Side-chain substitutions in a minibinder against an IS1595 family transposase

The target is an IS1595 family transposase from Atopobiaceae.

Target sequence: MTSMSARMVAAADGGGGDLLSWVARHGDEASCEEGLMRLRFPGGWVCPRCGNRRCSPVAGRPRKRQCTRCRLQFSVTSGTPMQGSRLPLPKWFLAFRLVAGSKRGVSAAELARALGTSETTARYVVLRLRGAMSAGLGRLRPGLG

Starting binder sequence: MKTEKERRESAEAEGFLLAKFIFVYKGPKDLDGQRKHAKAIAREYAEDKGISELYPYFSKGVDKAMDRIKKKLQ

Here is the predicted structure of the unmutated complex.
Amino acid sequence: MTSMSARMVAAADGGGGDLLSWVARHGDEASCEEGLMRLRFPGGWVCPRCGNRRCSPVAGRPRKRQCTRCRLQFSVTSGTPMQGSRLPLPKWFLAFRLVAGSKRGVSAAELARALGTSETTARYVVLRLRGAMSAGLGRLRPGLG
Amino acid sequence: MKTEKERRESAEAEGFLLAKFIFVYKGPKDLDGQRKHAKAIAREYAEDKGISELYPYFSKGVDKAMDRIKKKLQ
């Protein structure tokens, strides 16, 4: 299974060979956070409370940012399928590519091997991703910053 | 090893995937903006990788995904 996992990871990472992986650039947690911020806020982040355009990471709190003026804190993943998950963001990017990119589908066992997680975790990830993709019918929390 | 046809099909699939990812992350807000943003990212990528000739196919994939999303929301 190691060779299948390595092959799936290499294909998804692409070494800069595919568009979604390129968004995360270096493929680490911090690069993925920056990628998500670019995707969520195309014109740059604007504080919903005070209008300030600068935020900074909160020391000791993964995925948290705060407004540099009014100190409002927010999560990079709030309102997304990734909210509340301790699964590293690079694995969420990989999971999305595998789940959404496969026309035949990916089994929970195959995804678990690719992510290096339990099958229970993989099933949770699939449910969250598929739910969000079908929530284009207006059921998930749209547009939360 | 990829043929030109395969490269075009892959670019279309990648654009489609990016647009769907943005939608999953942002939800149904500002679909026209999401489409424009996904295309801008795809253009930057194509230029960065020296494959700008494939940009029309990335763009086509983005449009395909966004058109489906818009239709489902109707």

All structures and binding changes described here are computational predictions, not experimental observations.

Trial 1. For the Lys20 to Met variant, predicted binding strength grows. Both side chains, on binder helix 1, rest against the target's Met133, a nonpolar neighbour that probably suits the uncharged methionine better. The substitution is kept, although binder Glu14 now lies near the like-charged target Asp18.

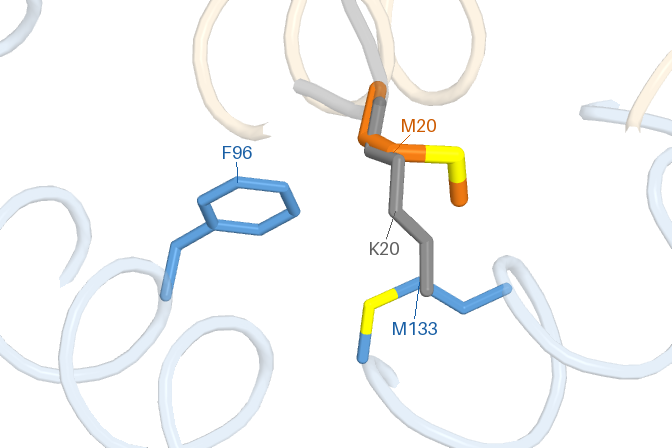
Lys20 to Met, with the old side chain gray, the new one orange, and target Phe96 and Met133 blue. The close-ups each come from a single predicted structure, whose polar contacts are dashed; the description keeps to bonds found in a majority of the models.

Trial 2. Calculations indicate that Glu14 to Met strongly disfavors complex formation. In helix 1, the glutamate touches target Gly17 and Asp18 and hydrogen-bonds to the backbone of Leu19. The variant cannot be placed reliably, perhaps because methionine's side chain cannot supply that bond. Glu14 stays.

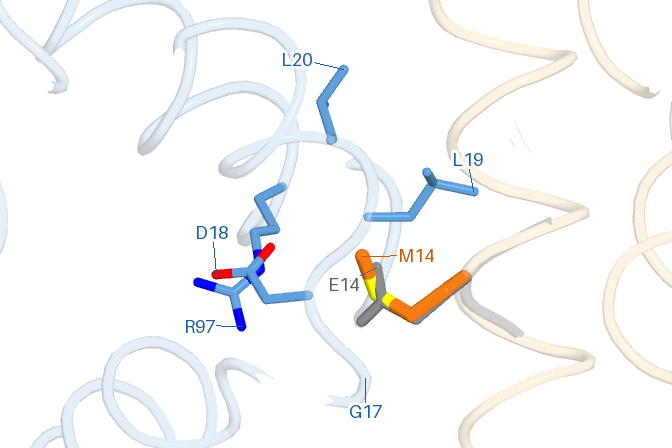
Glu14 to Met, laid onto the earlier design's pose, near target Gly17, Asp18 and Leu19.

Trial 3. With Asp48 to Ala in place, the target is predicted to be engaged less well than by the best design so far. From helix 2, the aspartate lies against target Trp22 and hydrogen-bonds to it, whereas alanine hardly reaches the ring. Losing that bond plausibly contributes, and Asp48 is retained.

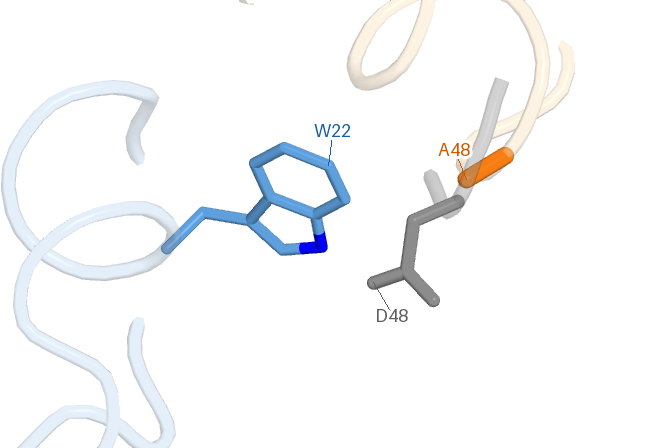
Asp48 to Ala beside target Trp22.

Trial 4. Met20 to Leu together with Phe21 to Met probably gives a better binder, by prediction. In helix 1, the new leucine keeps target Met133 and adds Phe96 and Leu137. Met21 retains target Leu20, Leu39, Phe93 and Phe96 but gives up Leu36. The pair may fit this hydrophobic surface more closely, though neither can be credited alone. Both are carried forward.

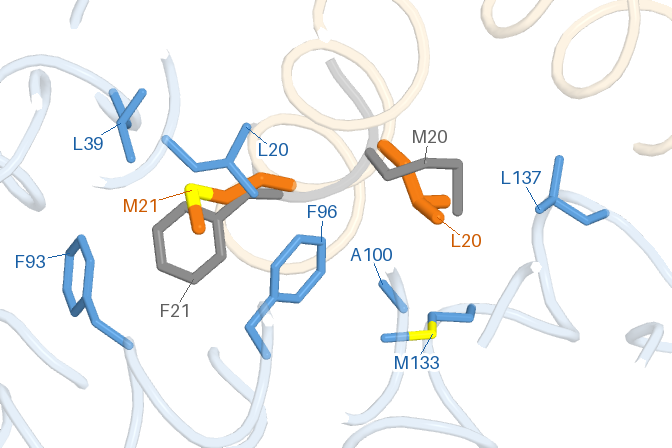
Met20 to Leu and Phe21 to Met among target Leu20, Leu39, Phe93, Phe96, Met133 and Leu137.

Trial 5. For predicted binding, His37 to Phe is highly detrimental. This helix 2 histidine hydrogen-bonds to the backbone of target Arg38 and touches Leu39 and Pro42. Phenylalanine offers a ring without polar atoms, which may explain why no dependable complex emerges. His37 stays.

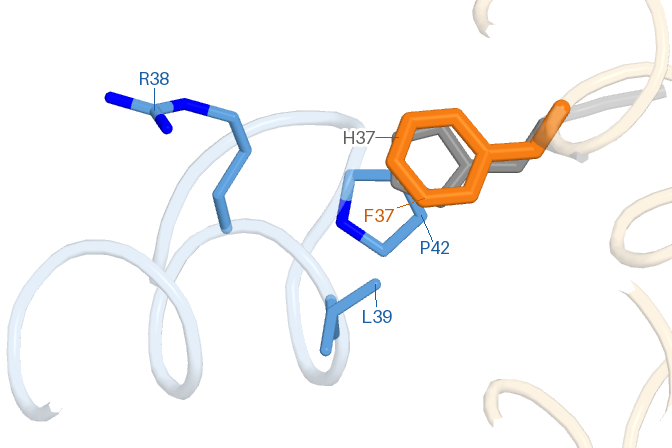
His37 to Phe with target Arg38, Leu39 and Pro42.

Trial 6. For the Tyr45 to Ile variant, computed binding strength shrinks sharply. The helix 2 tyrosine lies against target Asp18, Leu19 and Trp22 and hydrogen-bonds to the Gly17 backbone. The variant has no reliable placement, possibly because isoleucine lacks both the reach and the hydroxyl. Tyr45 is retained.

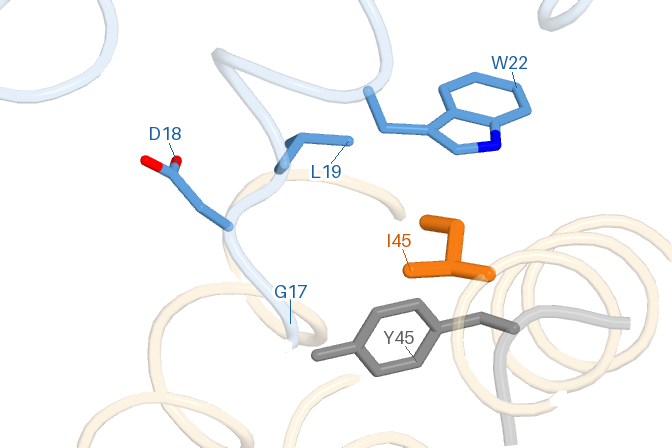
Tyr45 to Ile with target Gly17, Asp18, Leu19 and Trp22.

Trial 7. Calculations indicate that Val24 to Leu disfavors complex formation. Either helix 1 residue meets target Pro81, Phe96, Ala132 and Met133, but with leucine, binder Phe16 and Phe23 lose target contacts and binder Tyr25 loses a backbone hydrogen bond. The extra bulk may nudge the helix, and valine stays.

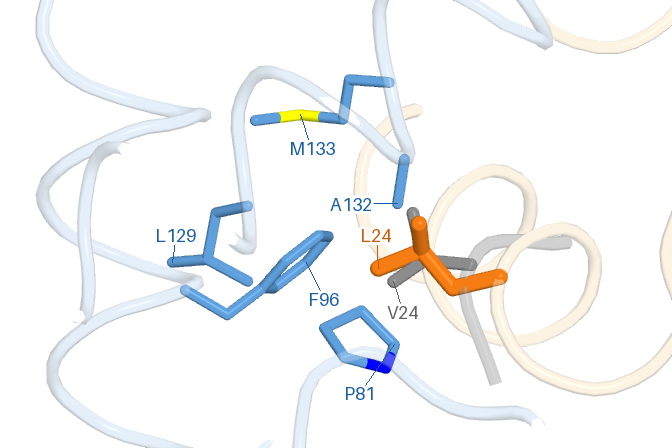
Val24 to Leu among target Pro81, Phe96, Ala132 and Met133.

Trial 8. With Leu17 to Met and Tyr45 to Trp in place, modelled engagement is far worse than for the best design so far. Leu17, on helix 1, ordinarily meets target Leu20, Ala100 and Gly101, but this variant finds no convincing bound arrangement. Tryptophan may be unable to reproduce tyrosine's hydrogen bond, though either substitution could be responsible. Neither is kept.

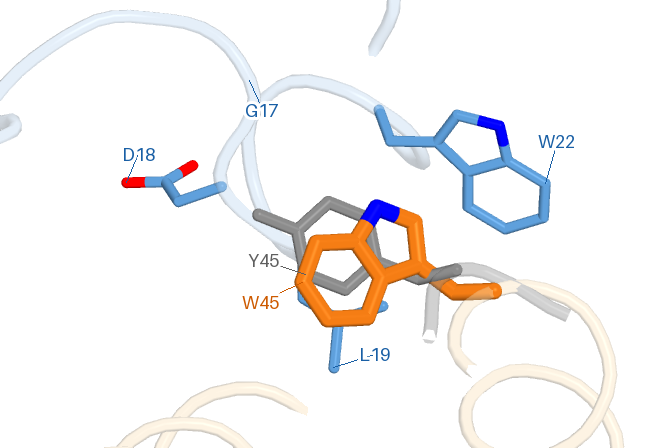
Tyr45 to Trp with target Gly17, Asp18, Leu19 and Trp22.

Trial 9. Leu17 to Asp with Arg43 to Lys is computed as probably a worse binder. Aspartate only grazes the target patch that leucine covers, while position 43, in helix 2, has no lasting contact in either form. Charge on a nonpolar patch is the likelier cause, although it is not isolated. Both are dropped.

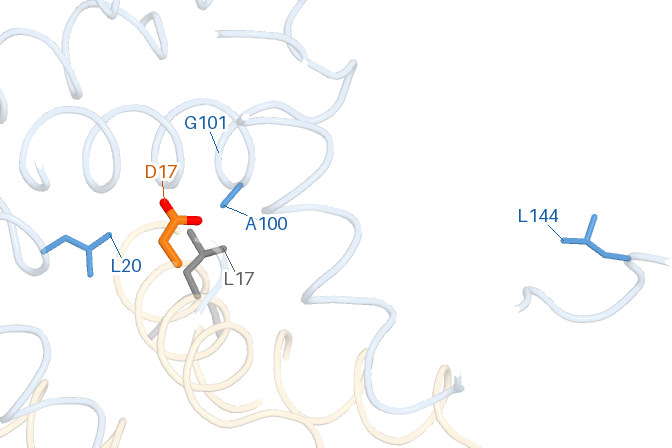
Leu17 to Asp near target Leu20, Ala100 and Gly101.

Trial 10. For predicted binding, Glu14 to His combined with Val24 to Ser is severely detrimental. No trustworthy complex results. Histidine may forfeit the hydrogen bond to target Leu19, and small, polar serine may fill valine's hydrophobic site poorly. The effects cannot be separated, and neither is kept.

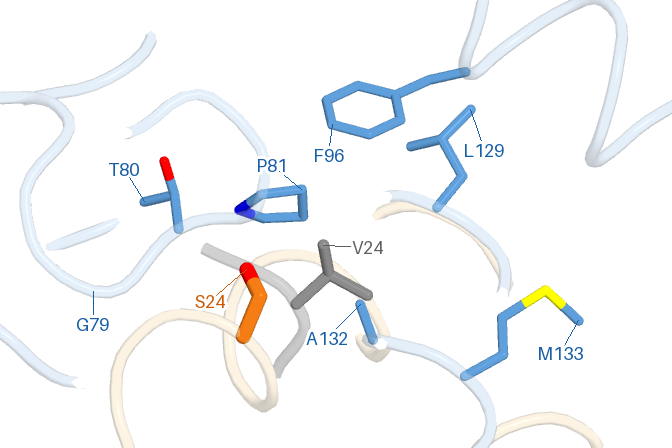
Val24 to Ser among target Pro81, Phe96, Ala132 and Met133.

Trial 11. For the Phe16 to Val variant, expected binding strength shrinks. The helix 1 phenylalanine touches target Leu137, whereas valine meets Pro142. Binder Arg68 and Ile69 also lose target Leu137 and Gly136, respectively. The larger ring may help organize this edge of the interface, and it stays.

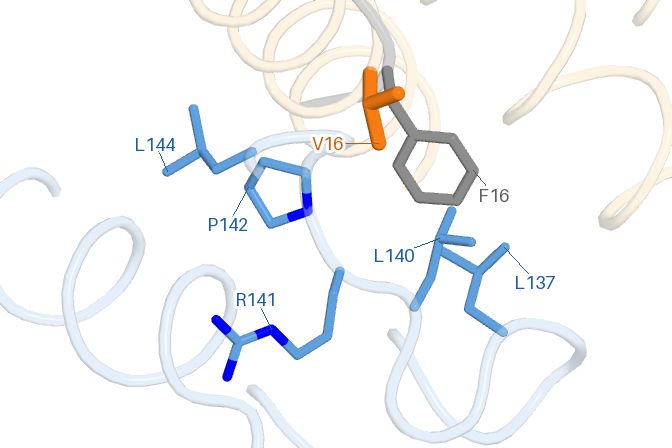
Phe16 to Val near target Leu137 and Pro142.

Trial 12. Calculations indicate that Ile69 to Thr is roughly neutral toward complex formation. In helix 3, isoleucine touches target Gly136, while threonine has no persistent partner, suggesting that this contact contributes little. Ile69 is retained.

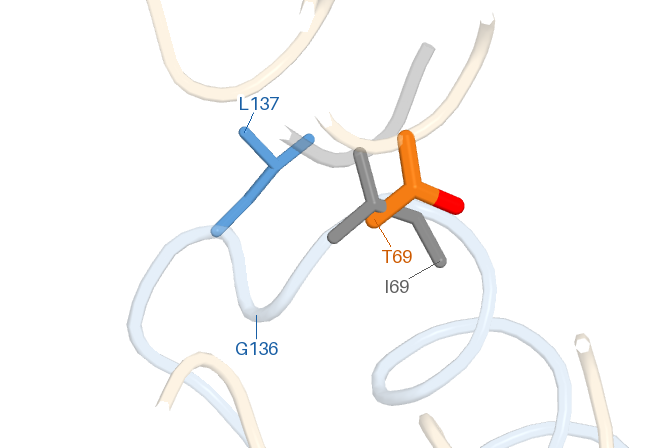
Ile69 to Thr beside target Gly136 and Leu137.

Trial 13. With Leu18 to Phe and Tyr45 to Arg in place, predicted engagement falls far below that of the best design so far. Both original residues, on helices 1 and 2, touch target Leu19, and the variant cannot be positioned with confidence. Crowding at 18 or the loss of tyrosine at 45 could explain this. Both are discarded.

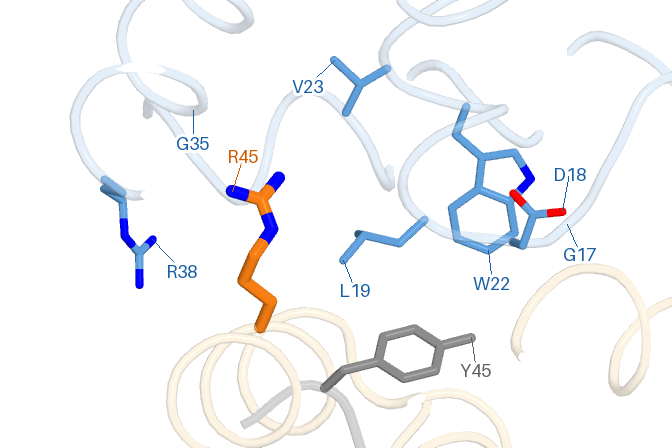
Tyr45 to Arg with target Gly17, Asp18, Leu19 and Trp22.

Trial 14. Lys72 to Ile probably makes a much worse binder, as modelled. The helix 3 lysine lies along target Gly136 and Gly138, while isoleucine meets Leu137 instead. Binder Phe16, Phe23 and Val24 lose target Leu137, Ala135 and Ala132, respectively, so the branched side chain may disturb neighbouring packing. Lys72 stays.

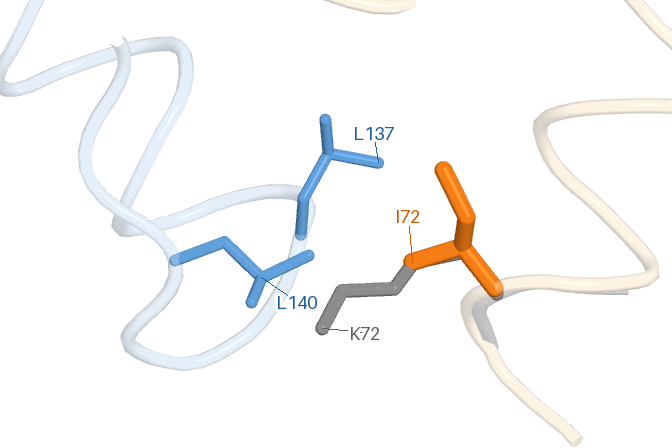
Lys72 to Ile, with the old binder laid onto the new pose, near target Leu137 and Leu140.

Trial 15. For predicted binding, Tyr25 to Ile is highly beneficial. On helix 1, isoleucine keeps target Leu36, Leu39 and Arg40 but gives up Met82, Phe93 and a backbone hydrogen bond to Arg40. Binder Lys26 regains contact with that arginine. A compact aliphatic group may sit more comfortably here, although the contacts alone do not explain so large a gain. The substitution is carried forward.

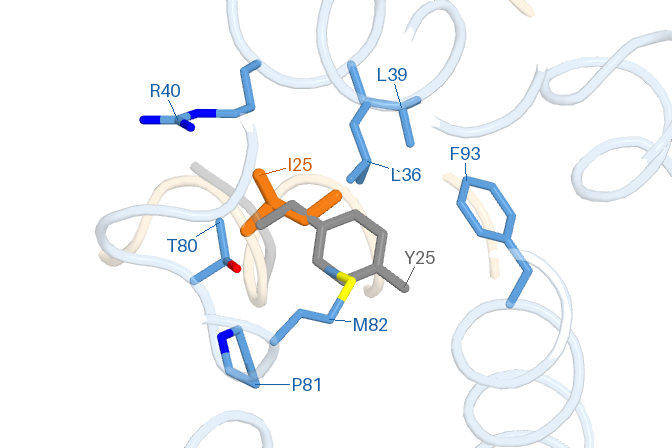
Tyr25 to Ile among target Leu36, Leu39, Arg40, Met82 and Phe93.

Trial 16. For the Leu17 to Ile variant, predicted binding strength persists at about the same level. Both isomers contact target Phe96, Ala100 and Gly101, suggesting that this site tolerates either branching pattern. Leu17 is retained.

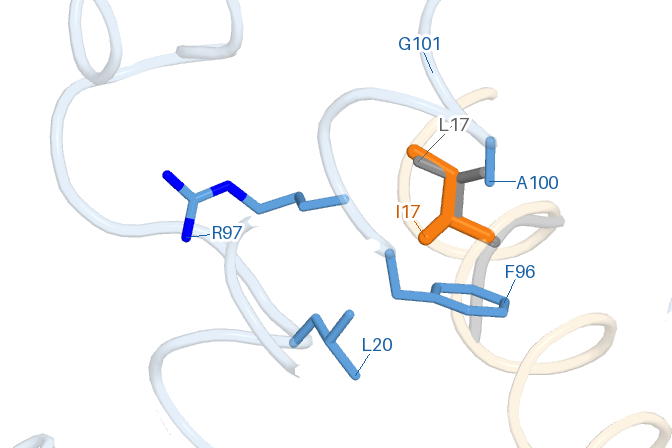
Leu17 to Ile near target Phe96, Ala100 and Gly101.

The best design overall carries Lys20 to Leu, Phe21 to Met and Tyr25 to Ile, and is predicted to bind far better than the start, with a confidently modelled interface.

Final binder sequence: MKTEKERRESAEAEGFLLALMIFVIKGPKDLDGQRKHAKAIAREYAEDKGISELYPYFSKGVDKAMDRIKKKLQ

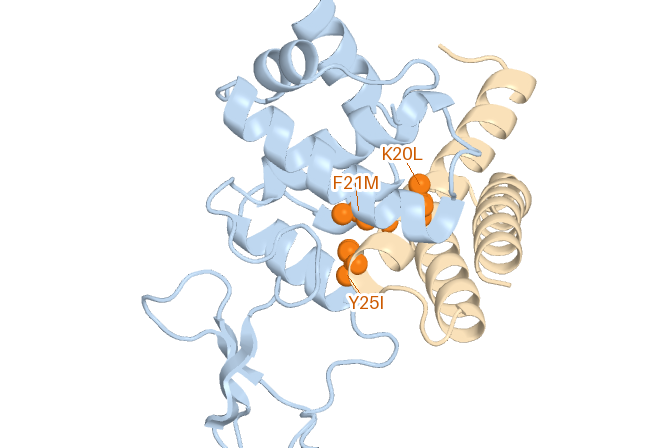
The whole final complex, with the target pale blue, the binder pale orange, and side chains that differ from the start as orange spheres.

Against this target, the predictions favor a hydrophobic face on binder helix 1: Leu or Ile at 17, Leu at 20 paired with Met at 21, Val at 24 and Ile at 25. These cover the target surface around Leu39, Phe96 and Met133. Fit seems to matter more than size, since Val outperforms Leu at 24 and Ile outperforms Tyr at 25.

Around that face, they favor keeping side chains able to hydrogen-bond: binder His37 and Tyr45 for the target backbone at Arg38 and Gly17, binder Asp48 for target Trp22, and binder Glu14 beside target Leu19, although its bond is absent from the final model. They argue against the nonpolar replacements tried at these positions, against Val for Phe16 or Ile for Lys72, and, less certainly, against a negative charge at 17.